# Side-chain changes in a minibinder for a *Caenorhabditis brenneri* DUF3828 protein

The binder covered a surface of the DUF3828 domain-containing protein from *Caenorhabditis brenneri* formed by an aromatic-rich helix, its flanking loops and parts of nearby strands. The starting design was a helical minibinder of 92 residues. All structures and binding effects were computed, with no experimental measurement behind them.

Target sequence: MHLQLLALLTIFIGSSGASISSKEAMKIAEKFQEELDNAIHEHTSHKLPIITDDFVYEDCVKYGSPKYEQARFLWIFYKFAPARGVLEARVDKDHLIYKVSYGGDGNVEMTLIAQEDGSWKLEKALMYEC

Starting binder sequence: DEEERERRRRRLLPLIEEIVERLDDLSPEERELVRDFLEFELDFLLDDYPEDTAEAFRRIARELVEGARAMRPFIRYQDRRGGGFLRRFRRR

A model of the two together, with the target as the first chain:
């Protein structure tokens, strides 16, 4: 057990300590954005499996209830594709943060949260350039 | 089920038009965006209130009114920033 625990800790630390490069983060973000677009277009409910139950969307108006803010997010991404796609991405521990440009002058910062099975889910979206 | 859902949808489209036309201080392009949002939301509301009853109709109508009220300041704010929001949008 002691040697196996040390081996597991070494493997875990190595995996967690191995930095995900900006290039790798970009690839993950681009894949996620494509999956999000597909999921939104196949929707039959506001609950999408790649979005967390506690998902929060904020934009510059901050008007209405959280229900309508989330509906607005889904509508924007259903209606419009990102104009220039993923601009940058980085990993911070179990979060992947990326920026996507869509329509007009607005950019949205997307925060993904790592799942235990190695997949990612959208936890937060922020329209940050108002 | 599919035919009934489409029939209910058609009955609600004139209401969406009435709601959109009553929103003050919006351009034709802005009204189109609110209309598009309400039609998008309507698909979910029909799933949330699947019965073809007067009560379901009234609940959907109330949600559509409230959705339009929530969307109007967002559309106006984005448009007043110089209109980039509207000029960059493409329908998929």
């Amino acid at each position: 057990m002691h040697l196996q625990l040390l081996a597991l800790l070494t493997i875990f630390i190595g995996s967690s300590g191995a930095s995900i490069s900006s290039k790798e983060a970009m690839k993950i973000a681009e894949k996620f954005q494509e999956e999000l677009d597909n999921a939104i277009h196949e929707h039959t409910s506001h609950k999408l499996p790649i979005i967390t139950d506690d998902f929060v969307y904020e934009d510059c108006v901050k008007y209405g209830s959280p229900k309508y803010e989330q509906a607005r997010f889904l509508w924007i991404f259903y209606k419009f594709a990102p104009a220039r796609g993923v601009l940058e991405a980085r990993v911070d521990k179990d979060h992947l943060i990326y920026k996507v440009s869509y329509g007009g002058d607005g950019n949205v910062e997307m925060t993904l949260i790592a799942q235990e099975d190695g997949s990612w889910k959208l936890e937060k979206a922020l329209m940050y350039e108002c | 089920d599919e035919e009934e859902r489409e029939r209910r949808r058609r009955r609600l489209l004139p209401l969406i038009e009435e709601i959109v036309e009553r929103l003050d201080d919006l351009s034709p392009e802005e009204r189109e965006l609110v209309r598009d949002f309400l039609e998008f939301e309507l698909d979910f509301l029909l799933d949330d209130y699947p019965e073809d009853t007067a009560e379901a109709f009234r609940r959907i109508a109330r949600e559509l009114v409230e959705g339009a009220r929530a969307m109007r300041p967002f559309i106006r704010y984005q448009d007043r920033r110089g209109g980039g929001f509207l000029r960059r949008f493409r329908r998929r």

Each candidate was made from the current lead, initially the starting design, and compared with it. All changes were in the binder.

## Helices 2 and 3 and the binder's tail

The first candidate was M71→Q/F74→L, in helix 3. M71 had rested against target R72 and W75, and F74 against target D59, V61, R72, I76 and M127. The pair was predicted to be strongly deleterious, and no reliable complex was obtained. A polar amide and a smaller side chain probably covered this surface less well, although their effects could not be separated.

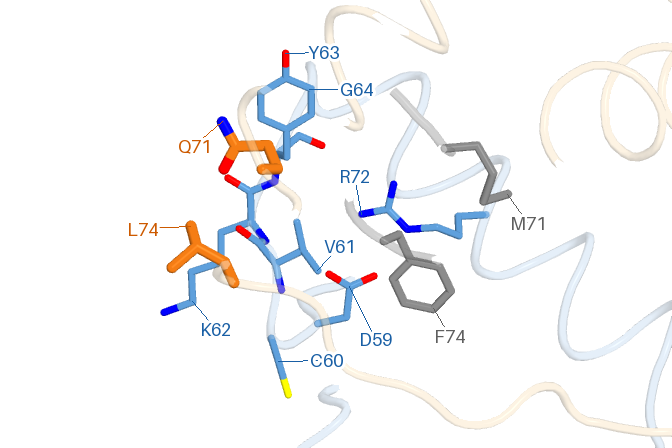
M71→Q/F74→L overlaid on the lead's pose near target D59, V61 and R72, with old side chains gray, new ones orange and target residues blue. Each close-up shows one of several predicted models, with close polar atoms joined by dashes; the text follows the consensus of the predictions, so the two can differ.

In F37→M/G84→Q, the helix 2 phenylalanine had contacted target A71, R72 and W75, while the loop glycine had grazed target G103 and G104. This was a much poorer predicted binder, with an uncertain binding position. Methionine may have been a poor substitute for a flat ring, or the loop may have needed glycine's flexibility.

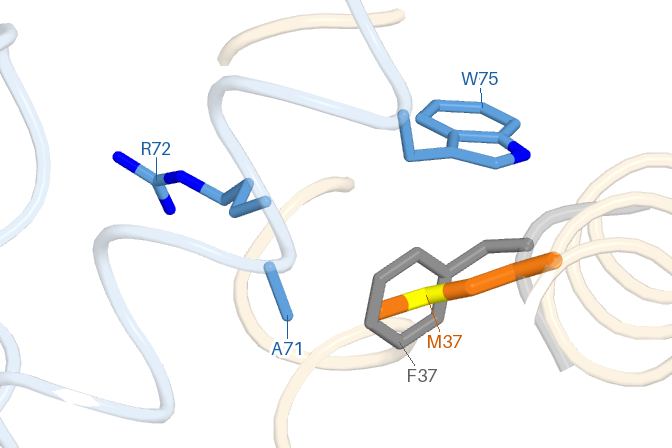
F37→M beside target A71, R72 and W75.

I75→Y/R91→Y altered a helix 3 residue and a tail residue, neither in sustained contact with the target. Predicted binding was severely impaired, and the binder could not be placed reliably. The contacts did not explain this result.

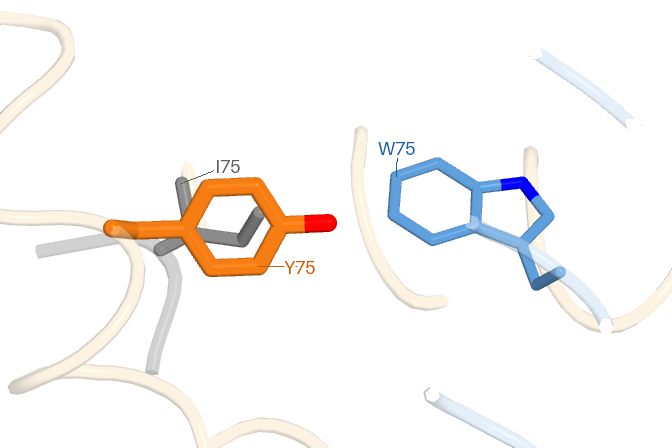
I75→Y overlaid on the lead's pose near target W75.

F74→L/R81→Q combined the smaller side chain at the patch around target V61 and I76 with removal of an arginine hydrogen-bonded to the target E129 backbone. The changes were expected to hurt greatly, and no dependable arrangement emerged. Loss of the F74 ring, shared with the first candidate, was a plausible cause.

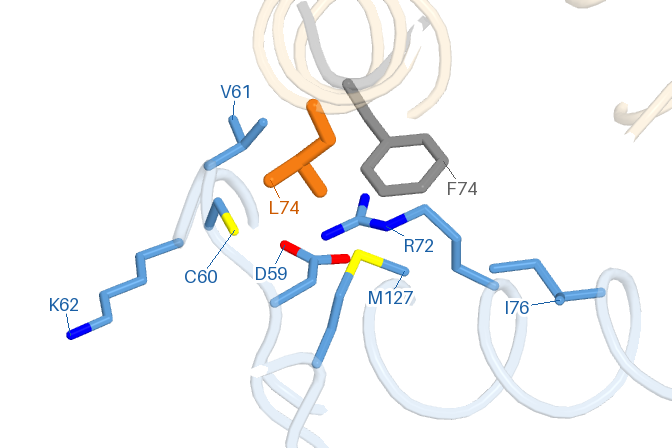
F74→L overlaid on the lead's pose among target D59, V61, R72, I76 and M127.

## Around target H46, Y68 and K79

F44→Q/A70→E replaced a ring lying against target T44, S45 and H46 and a small side chain against target Y68. It was predicted to impair binding. Binder Q44 retained only target S45, while binder E70 reached target G64, S65 and Y68 and hydrogen-bonded to the S65 backbone. Binder F85 also met target Y102. These additions apparently failed to offset the lost aromatic coverage, or burying the glutamate carried its own cost.

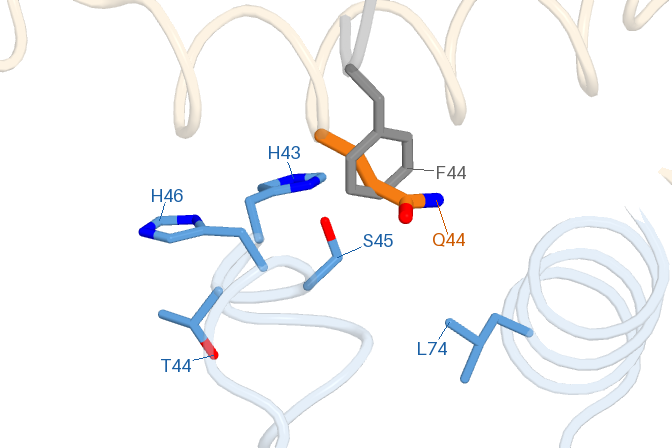
F44→Q beside target T44, S45 and H46.

E41→R/R81→H changed a glutamate at the fringe of target H46 and A71, together with the arginine bonded to target E129. The result was a poorer predicted binder. R41 only brushed target A71, and H81 only brushed target Y63. The binder shifted, losing contacts from its L33, D36 and F37 to target W75, K79 and A71, respectively, which may account for the decline.

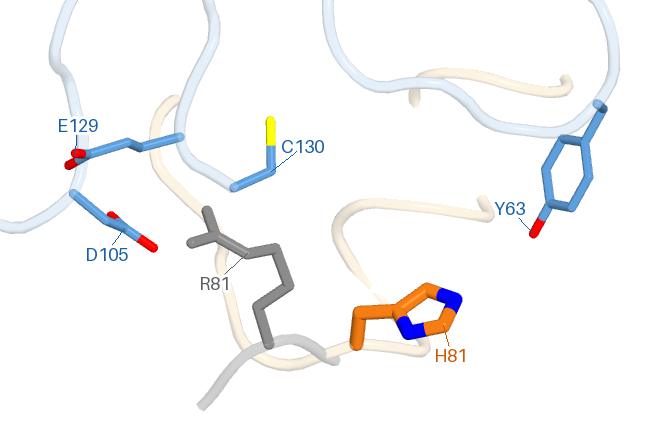
R81→H with target Y63, E129 and C130.

In E41→Y/G67→A, the same glutamate was replaced along with a glycine that had scarcely reached target Y68. The combination was predicted to be beneficial and became the current lead. Binder Y41 lay against target Y68 and A71, and binder A67 also met Y68. Binder F40 and F44 gained contact with target A71, and binder D47 hydrogen-bonded to target H46. The tyrosine and added methyl group probably buried more of this nonpolar stretch of the target helix.

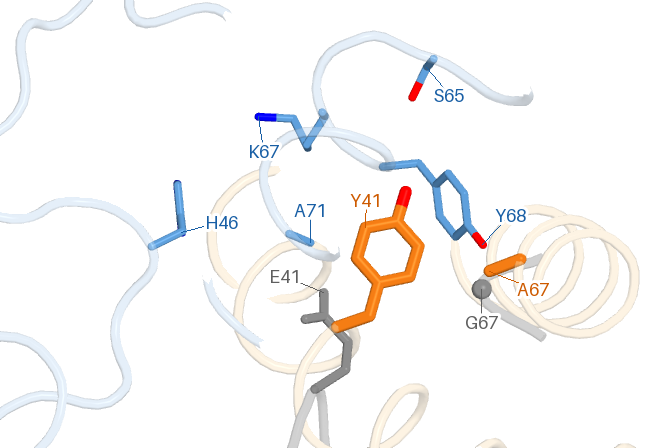
E41→Y/G67→A around target H46, Y68 and A71.

D36→L/R81→K followed. D36 had formed a hydrogen bond with target W75 and a salt bridge with target K79, whereas R81 now only skimmed the region around target D105 and E129. A large loss of binding was predicted, with no well-defined complex. Leucine can make neither of the aspartate's polar interactions, making it the likelier cause.

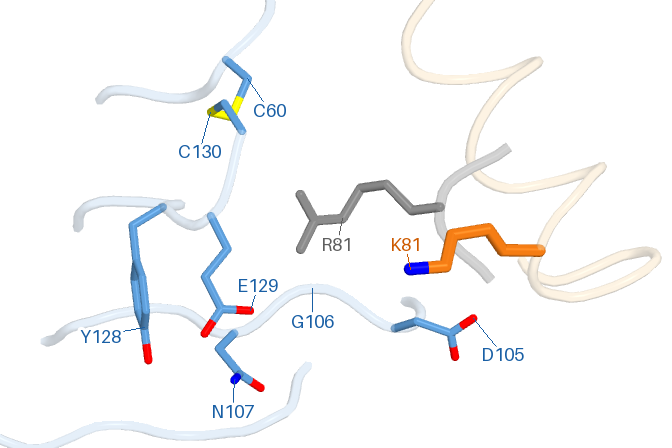
R81→K overlaid on the lead's pose near target D105, Y128 and E129.

## Helix 4 and the patches around target F80 and V61

A67→G/P73→E/F89→Y removed the methyl group against target Y68, a proline marginally touching target V61, and a helix 4 phenylalanine against target K79 and F80. This set was predicted to improve binding and was carried forward as the current lead.

Binder Y89 kept both neighbors and added target W75, while G67 and E73 made only slight contact. Elsewhere, the binder M71 backbone hydrogen-bonded to target Y68, and binder Y77 to the target C130 backbone. Binder R81 settled against C130, and binder R92 no longer lay near the like charge of target K79, although binder Q78 lost contact with target M127. Tyrosine's longer reach or a more regular helix without proline may have helped. The alanine at binder position 67 was evidently not essential.

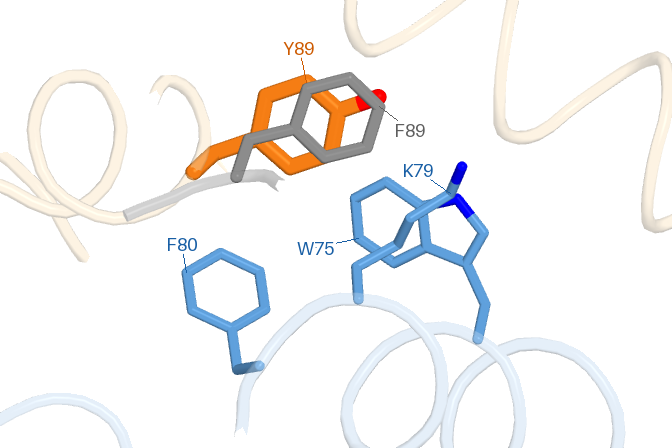
F89→Y beside target W75, K79 and F80.

R81→T/R88→A removed two arginines. R81 had hydrogen-bonded to the backbone of target E129 and C130, and R88 had lightly touched target F80, G103 and G104. The predicted effect was neutral, and the lead was retained. T81 made no lasting contact, while A88 rested on target F80. Binder Y77 lost its bond to target C130, and binder Y89 its contact with target K79. The R81 hydrogen bonds therefore appeared dispensable, unless the alanine compensated for them.

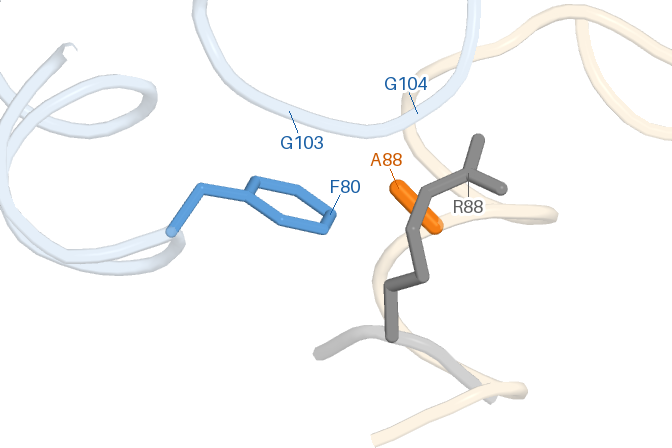
R88→A near target F80, G103 and G104.

D36→W/E73→I exchanged the polar partner of target W75 and K79 and a glutamate at the edge of target V61. Predicted binding fell sharply, and the binder's placement was unreliable. As with leucine, a hydrophobic residue at binder position 36 probably could not replace the salt bridge.

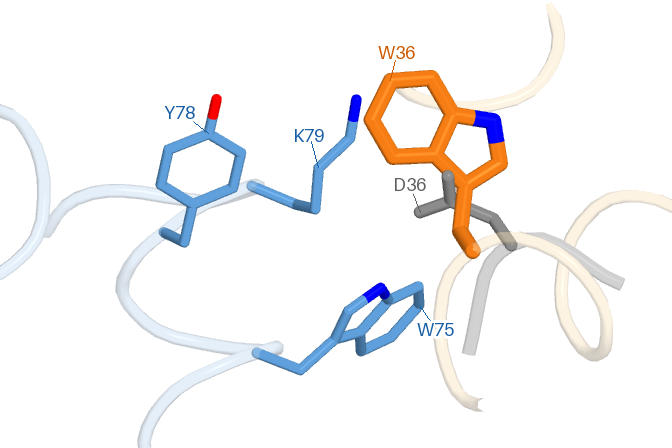
D36→W beside target W75, Y78 and K79.

F74→L/Q78→Y/Y89→L altered the ring in the target V61 and I76 patch, a glutamine grazing target M127, and the tyrosine spanning target W75, K79 and F80. It was a far poorer predicted binder. Binder L74 kept only target V61, L89 kept only target F80, and binder Y78 just reached target C60. Binder Y77 and R81 lost hydrogen bonds to the target's C-terminal backbone. Both leucines seemed too small to cover what the rings had covered.

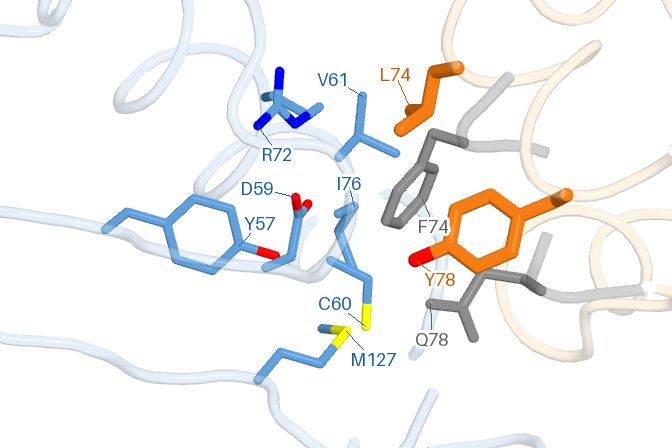
F74→L/Q78→Y near target C60, V61, I76 and M127.

F57→N/E66→R/G67→A involved a phenylalanine without steady target contact, a glutamate hydrogen-bonded to target Y63, and the glycine near target Y68. Binding was predicted to be essentially unchanged, so none was adopted. N57 stayed clear of the target, R66 only brushed target Y63, and A67 regained contact with target Y68. Either these effects were small or they canceled.

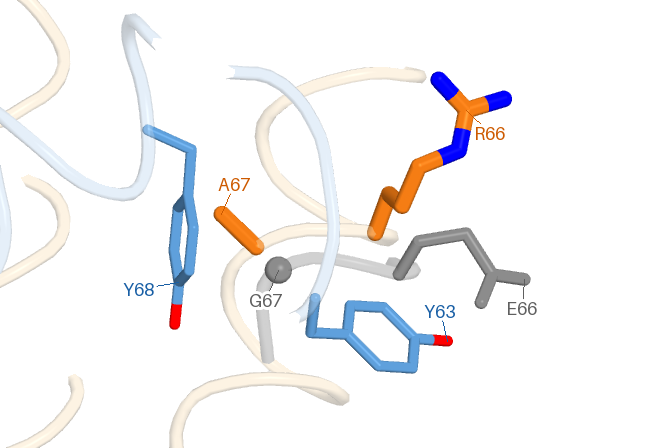
E66→R/G67→A beside target Y63 and Y68.

E17→D/F74→V paired a conservative change in helix 1, off the interface, with replacement of the ring contacting target D59, V61, R72, I76 and M127. It was expected to hurt substantially. Binder V74 reached only target V61 and R72, while binder D47 and Y89 lost contact with target H46 and F80, respectively. Because D17 remained off the interface, this was the clearest indication that the patch favored a large ring.

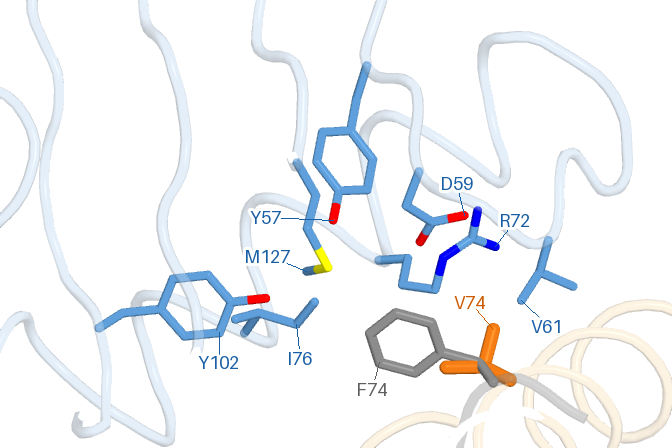
F74→V among target D59, V61, R72, I76 and M127.

## Helix 2 along the target helix

L33→F/F40→L enlarged a residue lying on target W75 and shrank one contacting target A71, L74, W75 and Y78. The exchange was predicted to be highly deleterious, and no credible complex resulted. Crowding at position 33 or a gap at position 40 could each have been responsible.

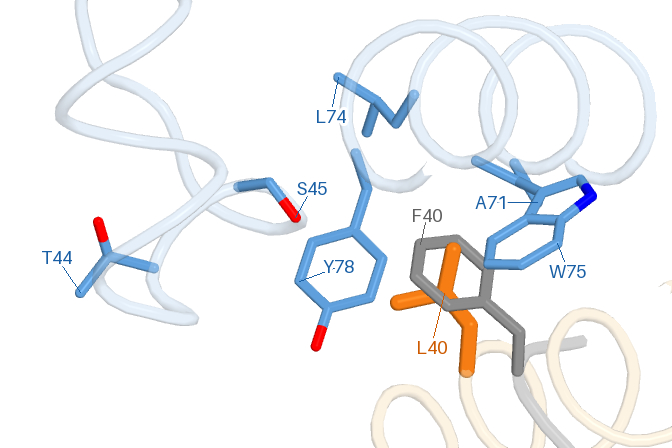
F40→L beside target A71, L74, W75 and Y78.

Y41→I/F44→L/Y89→E removed three rings. Y41 had covered target Y68 and A71; F44 had covered target S45, H46, Q70, A71 and L74; and Y89 had spanned target W75, K79 and F80. The changes were predicted to impair binding severely. I41 merely grazed target A71, L44 held only target H46, and E89 scarcely met target F80. Binder E63 gained contact with target Y68, but binder F40, D47 and A70 each lost a neighbor. Reduced burial at both ends of the interface was the likely explanation.

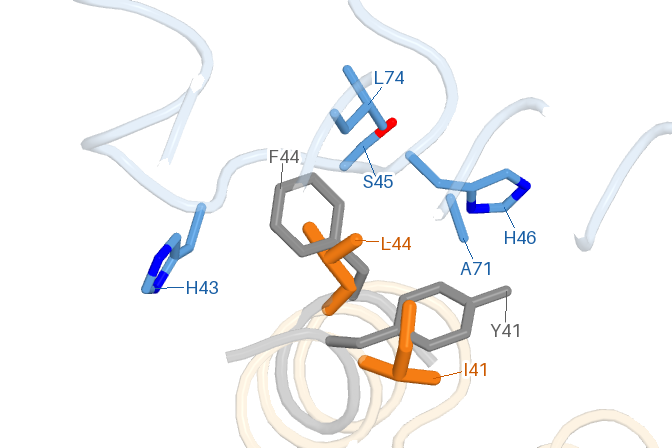
Y41→I/F44→L near target H46, A71 and L74, with the old binder overlaid on the new pose.

F37→R/D47→E/E73→N changed the ring against target Y68, A71, R72 and W75, an aspartate against target H46, and the glutamate near target V61. This candidate was expected to bind far more weakly and had no reliable bound position. As with methionine, loss of the ring was suspect, and arginine would also have placed a positive charge near target R72.

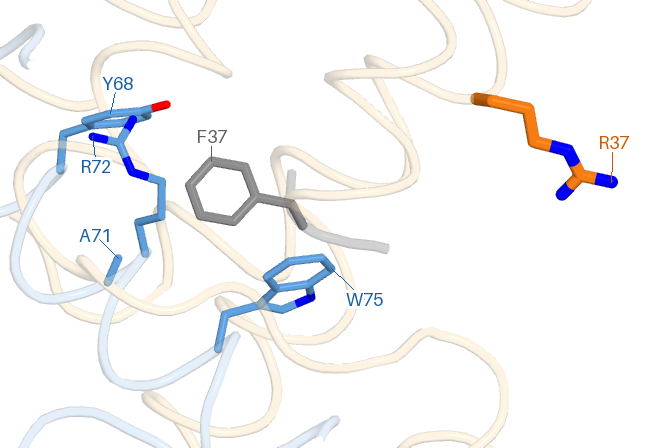
F37→R overlaid on the lead's pose near target Y68, A71, R72 and W75.

## The interface as a whole

The best design carried E41→Y/P73→E/F89→Y, with position 67 restored to glycine. It was a much better predicted binder than the starting design, and its interface was modeled with confidence.

Final binder sequence: DEEERERRRRRLLPLIEEIVERLDDLSPEERELVRDFLEFYLDFLLDDYPEDTAEAFRRIARELVEGARAMREFIRYQDRRGGGFLRRYRRR

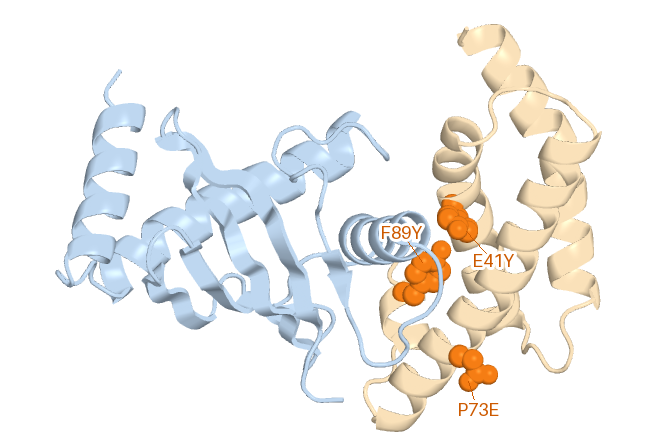
The final complex, with the target pale blue, the binder pale orange and side chains that differ from the start shown as orange spheres.

The predictions favored broad aromatic coverage of the target helix from Y68 to K79, supplied by binder F37, F40, Y41 and F44. They also favored binder F74 in the patch formed by target D59, V61, R72, I76 and M127, and binder Y89 across target W75, K79 and F80. Binder D36 provided the preferred polar complement, an acidic group serving both target W75 and K79. Peripheral binder positions 66, 67, 81 and 88 appeared more tolerant.

Because changes were made in combination, these assignments remained inferences. On that basis, the predictions argued against replacing the interface rings with aliphatic or polar side chains, against a hydrophobic residue at binder position 36, and against giving up aromatic coverage for a peripheral hydrogen bond.